Reading the Interface Between a Minibinder and NADH-Quinone Oxidoreductase

The target is NADH-quinone oxidoreductase from Chloroflexota, or possibly one domain of it: MAEQPPRPHRREEAPTAGPALDERGTALMALLADRLATFQPQTAAVLDEVVVTVPRERLVEVLELLKGDEQLDFNYLRCLSVVDYKTYFEVVYHLWSLAKRHKAVVKVRVPYEDAKTPSVIPVYRGADWYEREGHDLFGLMFEGHPNLKPLLLYEGFDGYPGRKSFPFHEYNEW

The starting binder, our first parent sequence, has 72 residues: GNGGITRQELIDYILKKREKLVQERLDEVAAQASPDDDDNDLDEDSPAFQRRQLPDFLESTKETLKIIEENN

Backbone model:
């Protein structure tokens, strides 16, 4: 027999592209867009997360609002990471609300030629080690950090090994 | 230049350093803990909050290693 029963996935039903936010995520994105409207935000859905990019000069104000707003209540900094895009850094703040059980990402862009951004320790004390790591590996200045000294690298290490330009020597033929 | 260090030596050093830092802080937090502590305390200075947050710093090591591995 040539015709088989319909197979849900044999022909076109492998939908692995672009998951949409669920209903809660859509509501969160709308709430964030509303609450942050005056901060020049760029808001997007990336997979199942809401991502907001704001000017670095407004970062602390934005985070204070996200933490203090009763409906947002982002009281937990899950992690902070730095991405090197060769002409600028992106500093990425992963925020959770432990009580509301929702999450969001805040990003700022930091130009290479002016590699500084405000410390967010006044809002999230847990940023301390992450900011020291970012300074240590990438050479970012986190303005206002009370003790911005190396965390991970040994004393006297020369350079910023998190940068894409760092010249590791790991070949033995040359 | 980076004359004395290979990529693998740096990765190994960072992993060891992160584990040591996190363990030392967890030990300090344990010494401050009390049976009366609220496990859901939202005070960032509380032992319960710090016990939640320190493992997350250790987990971020995967991203640090990826950055270092991806450099030239």
């Amino acid at each position: 027999m040539a015709e088989q029963p319909p197979r849900p996935h044999r022909r076109e039903e492998a939908p692995t592209a672009g998951p949409a936010l669920d209903e809660r995520g859509t509501a969160l994105m709308a709430l964030l867009a509303d609450r942050l409207a005056t901060f020049q935000p760029q808001t997007a859905a990336v997979l199942d997360e809401v991502v907001v990019t704001v000017p670095r000069e407004r970062l602390v104000e934005v985070l204070e609002l996200l933490k203090g707003d009763e409906q947002l209540d982002f009281n937990y900094l899950r992690c902070l990471s730095v991405v090197d895009y060769k002409t600028y850094f992106e500093v990425v703040y992963h925020l959770w609300s432990l009580a509301k059980r929702h999450k969001a990402v805040v990003k700022v862009r930091v130009p290479y030629e002016d590699a500084k951004t405000p410390s967010v320790i006044p809002v999230y004390r847990g940023a301390d080690w992450y900011e020291r790591e970012g300074h240590d590996l990438f050479g970012l200045m986190f303005e206002g950090h009370p003790n911005l000294k190396p965390l991970l690298l040994y004393e006297g290490f020369d350079g910023y090994p998190g940068r894409k330009s760092f010249p590791f020597h790991e070949y033995n033929e040359w | 230049g980076n004359g004395g260090i290979t990529r693998q030596e740096l990765i190994d050093y960072i992993l060891k350093k992160r584990e040591k830092l996190v363990q030392e802080r967890l030990d300090e937090v344990a010494a401050q803990a009390s049976p009366d502590d609220d496990d859901n305390d939202l005070d960032e200075d509380s032992p319960a909050f710090q016990r939640r947050q320190l493992p997350d710093f250790l987990e971020s090591t995967k991203e640090t290693l990826k950055i270092i591995e991806e450099n030239n």

The target site offers aromatic and aliphatic surfaces, including Tyr76 on a strand, Trp129 and Tyr130 on a helix, and loop residues Leu151 to Tyr154, Phe157 and Phe168. Among these lie the target's charged Lys67, Arg78, Arg125 and Glu133. The binder meets them with two helices and adjoining loops. All structures and outcomes here are computed, so experiments might tell a different story.

1. Should we expect Asn72→Ser to boost binding? Prediction: No, expect no real change. The binder's last residue only grazes target Lys164 and Phe166, and serine makes no lasting contact, so there seems little to lose. We keep the parent sequence.

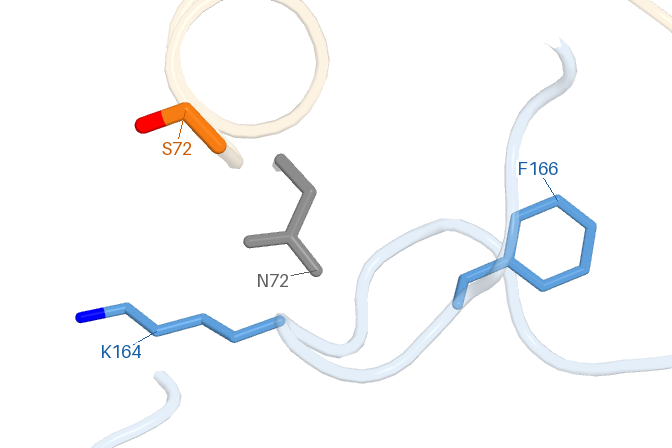
Asn72→Ser beside target Lys164 and Phe166, with the old side chain gray, the new one orange and target residues blue. Here and below, any dashes link polar atoms that lie close in one sampled model; the discussion ignores those that don't recur across predictions.

2. How does Ser60→Asp affect the thermodynamic favourability of binding? Prediction: It is essentially unaffected. Serine, in helix 2, brushes target Tyr130. Aspartate rests against that ring, hydrogen-bonds to it and forms a salt bridge with target Arg78. However, binder Arg52 loses its backbone hydrogen bond to target Tyr76, and binder Phe57 leaves target Leu151. Gains and losses may cancel, and serine stays.

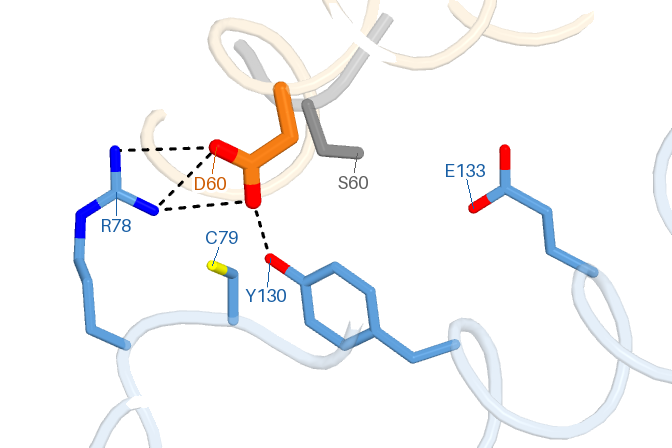
Ser60→Asp with target Arg78, Cys79, Tyr130 and Glu133.

3. Would the Glu44→Ile design outcompete the parent sequence for the target? Prediction: No, plausibly it would lose. From the loop between the helices, glutamate pairs with target Lys67, lies against target Tyr124 and Arg125, and hydrogen-bonds to the latter's backbone. Isoleucine, with neither charge nor a polar side chain, keeps none of this, which probably leaves the loop without an anchor. We retain glutamate.

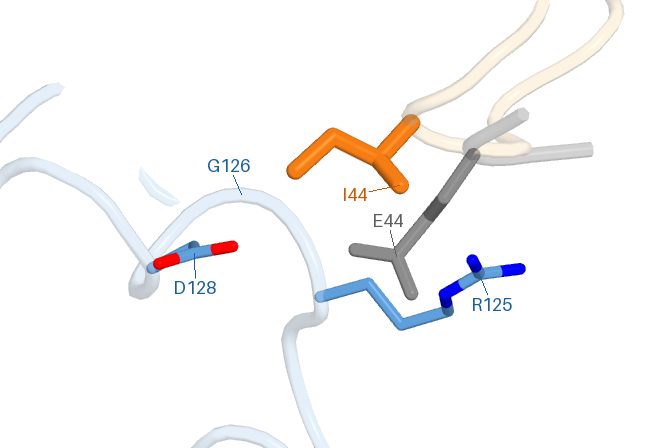
Glu44→Ile near target Arg125, Gly126 and Asp128, with the old binder overlaid on the new pose.

4. Might Gln53→Arg make this a weaker binder? Prediction: Not weaker, just about equivalent. Both side chains reach from helix 2 to target Tyr76, but only glutamine hydrogen-bonds to the backbone of target Leu77. That bond appears dispensable. The parent sequence stands.

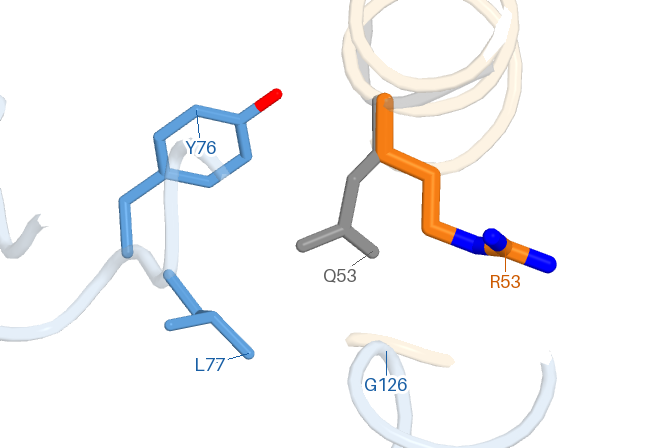
Gln53→Arg with target Tyr76, Leu77 and Gly126.

5. For binding, is Gln53→Pro an improvement or a regression? Prediction: A regression. Proline also keeps target Tyr76 and drops the bond to target Leu77, so that loss alone is an unlikely cause. This time binder Leu10 also parts from target Phe157, and binder Glu44 loses its packing and hydrogen bond with target Arg125. Proline lacks a backbone amide hydrogen and may distort helix 2, shifting contacts elsewhere. Glutamine stays.

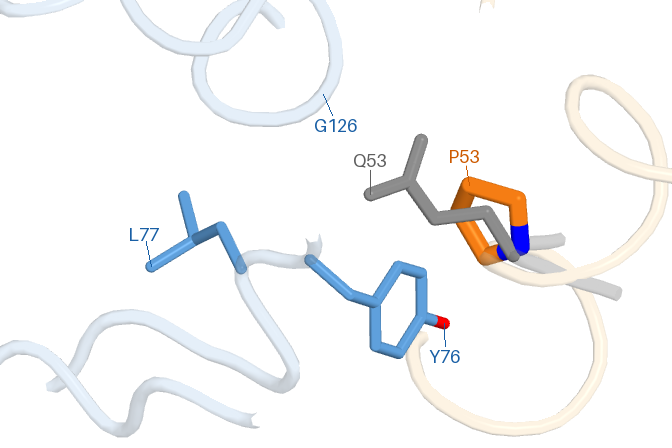
Gln53→Pro with target Tyr76, Leu77 and Gly126.

6. Does Gly3→Ala hurt or help binding? Prediction: It helps. Neither residue, in the binder's opening loop, holds a steady contact with the target, so contacts do not explain the result. Alanine may restrain a flexible backbone, though that is conjecture. This design becomes the parent sequence.

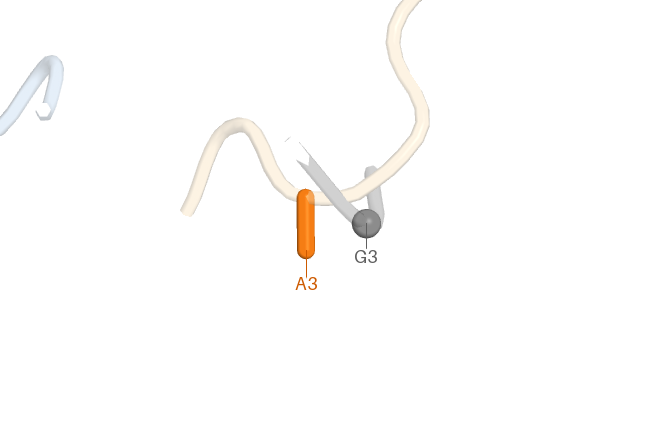
Gly3→Ala, with no target residue near enough to draw.

7. Should we expect Arg25→Tyr to boost binding? Prediction: No, expect a steep decline. Both residues lean from helix 1 onto target Trp129. Elsewhere, binder Ile14 loses target Leu153, binder Ile68 loses target Gly162, and binder Thr64 trades target Phe138 for Leu137. Perhaps a rigid ring cannot settle against tryptophan as flexible arginine does, and so unseats both helices. We keep arginine.

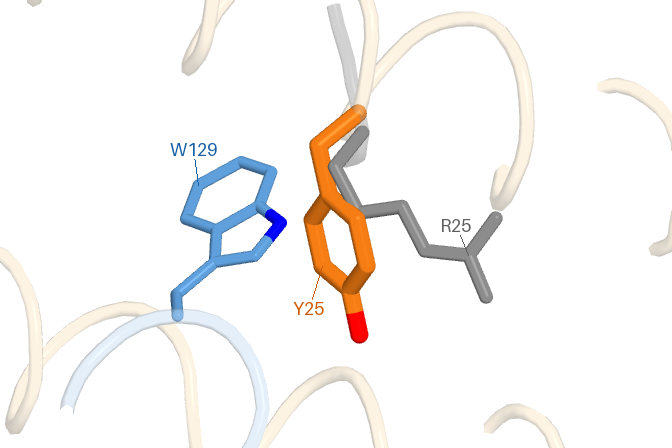
Arg25→Tyr beside target Trp129.

8. What does Arg18→Ala do to the thermodynamic favourability of binding? Prediction: It goes up. This helix 1 arginine forms a salt bridge with target Glu133 in the starting design, but in the parent sequence it merely skims target Leu152, as does alanine. The contacts offer no clear explanation. Alanine may help by favouring the helix and removing an underused, bulky charge. The mutation joins Ala3 in the parent sequence.

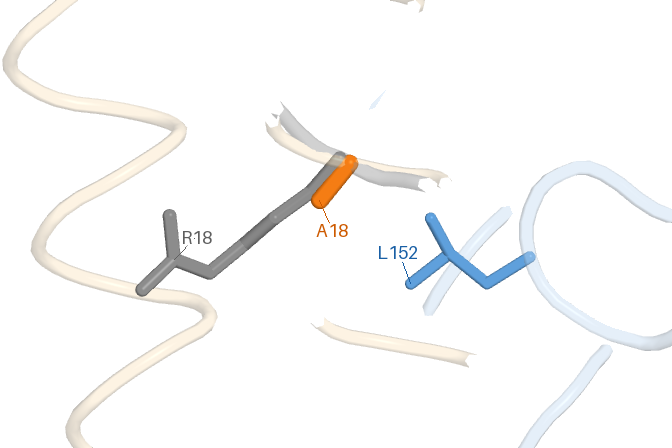
Arg18→Ala beside target Leu152.

9. Would the Leu54→Phe design outcompete the parent sequence? Prediction: Plausibly not; they look evenly matched. Either hydrophobic side chain in helix 2 meets target Trp129. With phenylalanine, binder Arg25 loses that same tryptophan, and binder Glu44 loses its salt bridge to target Lys67. The larger ring seems to rearrange contacts without net benefit, and leucine remains.

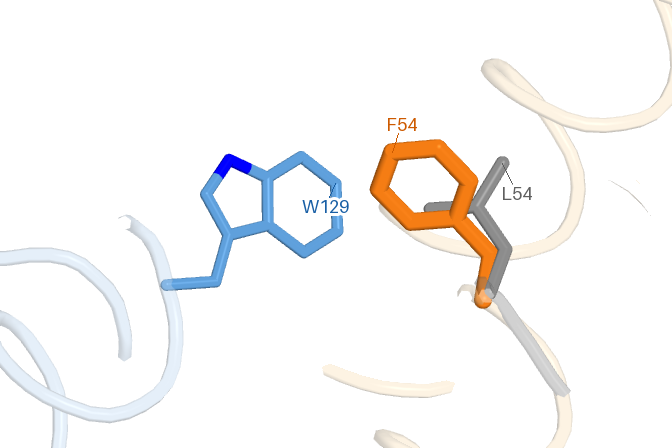
Leu54→Phe beside target Trp129.

10. Can you tell whether Lys17→Arg weakens binding? Prediction: No weaker, just comparable. Arginine preserves this helix 1 position's contact with target Leu152 and adds a hydrogen bond to the backbone of target Leu151. Meanwhile binder Ser60 slips off target Tyr130, possibly offsetting the gain. We carry on with lysine.

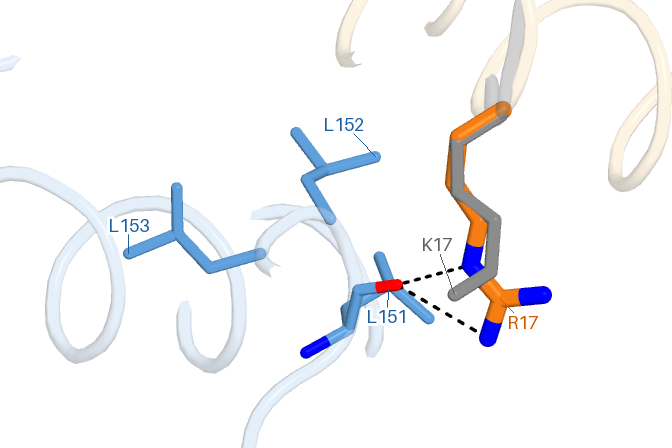
Lys17→Arg with target Leu151, Leu152 and Leu153.

11. Is Arg52→Gln an improvement or a regression in binding? Prediction: Neither; it performs on par. Arginine in helix 2 touches target Tyr76 and Leu98, whereas the shorter glutamine reaches only the tyrosine. Binder Asn71 gains a hydrogen bond to the backbone of target Gly162. The positive charge appears unnecessary, but the parent sequence is unchanged.

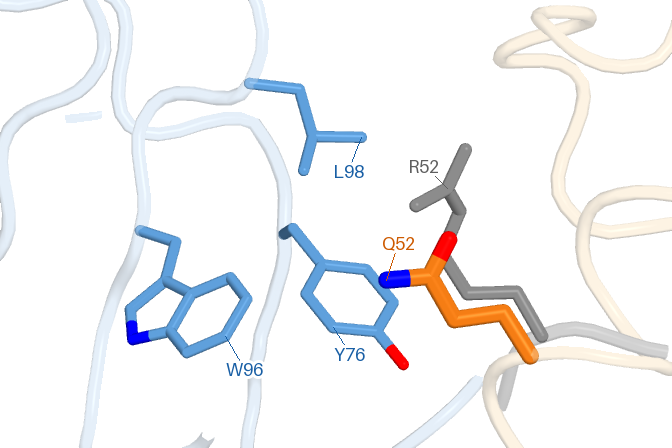
Arg52→Gln with target Tyr76, Trp96 and Leu98.

12. Would you say Thr61→Phe hurts or helps binding? Prediction: Neither. Threonine in helix 2 hydrogen-bonds to target Glu133, and phenylalanine replaces that bond with packing against target Trp129, Glu133, Leu151 and Leu152. Among other shifts, binder Glu59 gains a salt bridge to target Arg78, while binder Phe57 loses target Leu151 and its backbone hydrogen bond to target Tyr130. The new ring may gain ground at its neighbour's expense. Threonine stays.

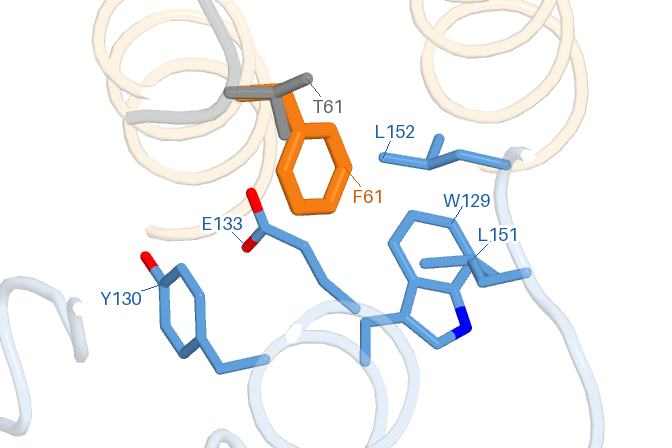
Thr61→Phe among target Trp129, Tyr130, Glu133, Leu151 and Leu152.

13. Should we expect stronger binding from Arg7→Ile? Prediction: No, expect much the same. Both residues in helix 1 sit against target Phe168, suggesting that a hydrocarbon surface is enough here. Binder Ile5 picks up target Phe157 and binder Asn72 picks up target Phe168, while binder Asn2 stops packing against target Asp158. The mutation is not carried forward.

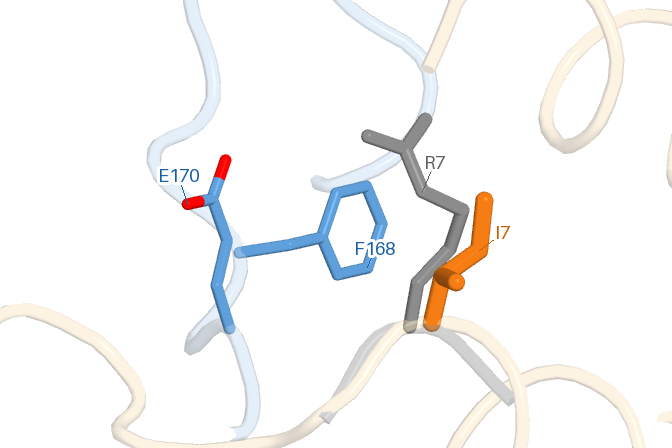
Arg7→Ile with target Phe168 and Glu170.

14. How does the favourability of binding respond to Arg52→Leu? Prediction: It hardly moves. Leucine keeps arginine's contacts with target Tyr76 and Leu98, and its backbone hydrogen-bonds to the tyrosine. Binder Gln53 also gains a hydrogen bond to the backbone of target Gly126. Charged, polar and aliphatic residues all seem acceptable at this helix 2 position, perhaps because each covers the tyrosine. Arginine remains.

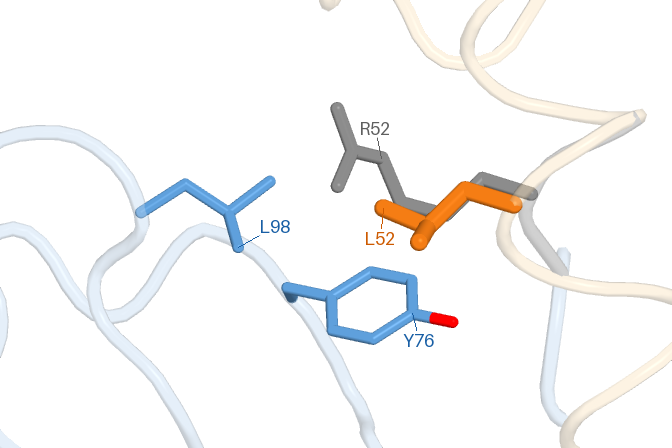
Arg52→Leu with target Tyr76 and Leu98.

15. Would the Asn2→Ser design beat the parent sequence to the target? Prediction: Probably not; the two look level. Asparagine in the opening loop contacts target Phe157 and Asp158 and hydrogen-bonds to the latter's backbone. Serine has no stable contact, and binder Ser60 also loses target Tyr130. These losses leave the tie unexplained, though contacts from a mobile chain end may be worth little. We keep asparagine.

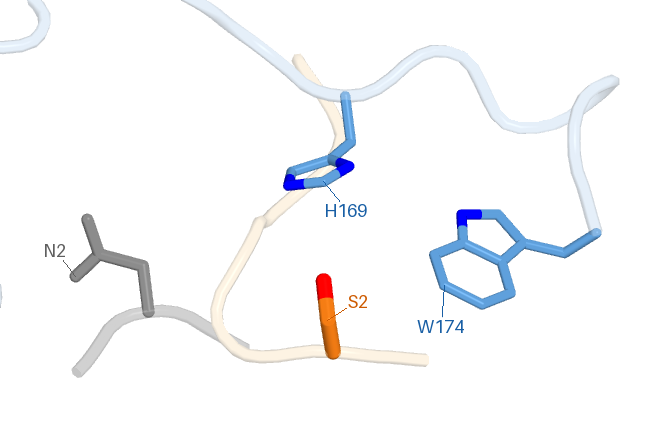
Asn2→Ser near target His169 and Trp174, with the old binder overlaid on the new pose.

16. Might Asp45→Tyr leave us with a weaker binder? Prediction: Not weaker, roughly equal. Aspartate in the connecting loop forms a salt bridge with target Arg125, while tyrosine lies against the same residue. Arginine can partner either a carboxylate or an aromatic ring, so one interaction plausibly replaces the other. Aspartate stays.

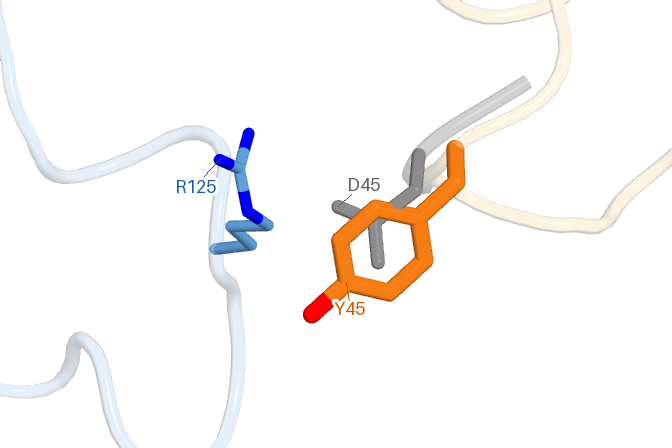
Asp45→Tyr beside target Arg125.

The best design overall carries Gly3→Ala/Arg18→Ala and is predicted to bind far better than the start, with a confidently modelled interface: GNAGITRQELIDYILKKAEKLVQERLDEVAAQASPDDDDNDLDEDSPAFQRRQLPDFLESTKETLKIIEENN

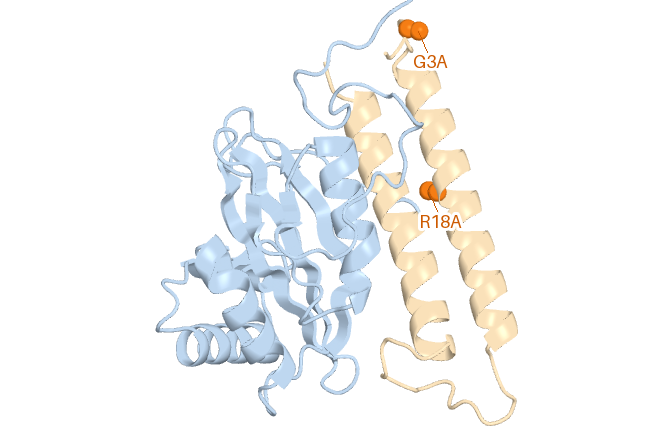
The whole complex, with the target pale blue, the binder pale orange and the Gly3→Ala/Arg18→Ala side chains as orange spheres.

What, then, does this target want? The predictions favour a broad hydrophobic face with polar anchors. In helix 1, binder Leu10, Tyr13, Ile14 and Leu21 cover target Leu151 to Tyr154 and nearby rings. In helix 2, binder Phe49, Leu54 and Phe57 meet target Tyr76, Trp129 and Tyr130, while binder Asp56 pairs with target Arg78. Most of these roles rest on the modelled structure alone.

Among the binder residues compared, the predictions favour glutamate at 44 for target Lys67 and the Arg125 backbone, flexible arginine at 25 against target Trp129, and small alanines at 3 and 18. They disfavour isoleucine at 44, proline at 53 and especially tyrosine at 25. Binder positions 7, 45 and 52 tolerate quite different chemistry, and extra contacts at 17, 60 or 61, each accompanied by losses elsewhere, bring no predicted advantage.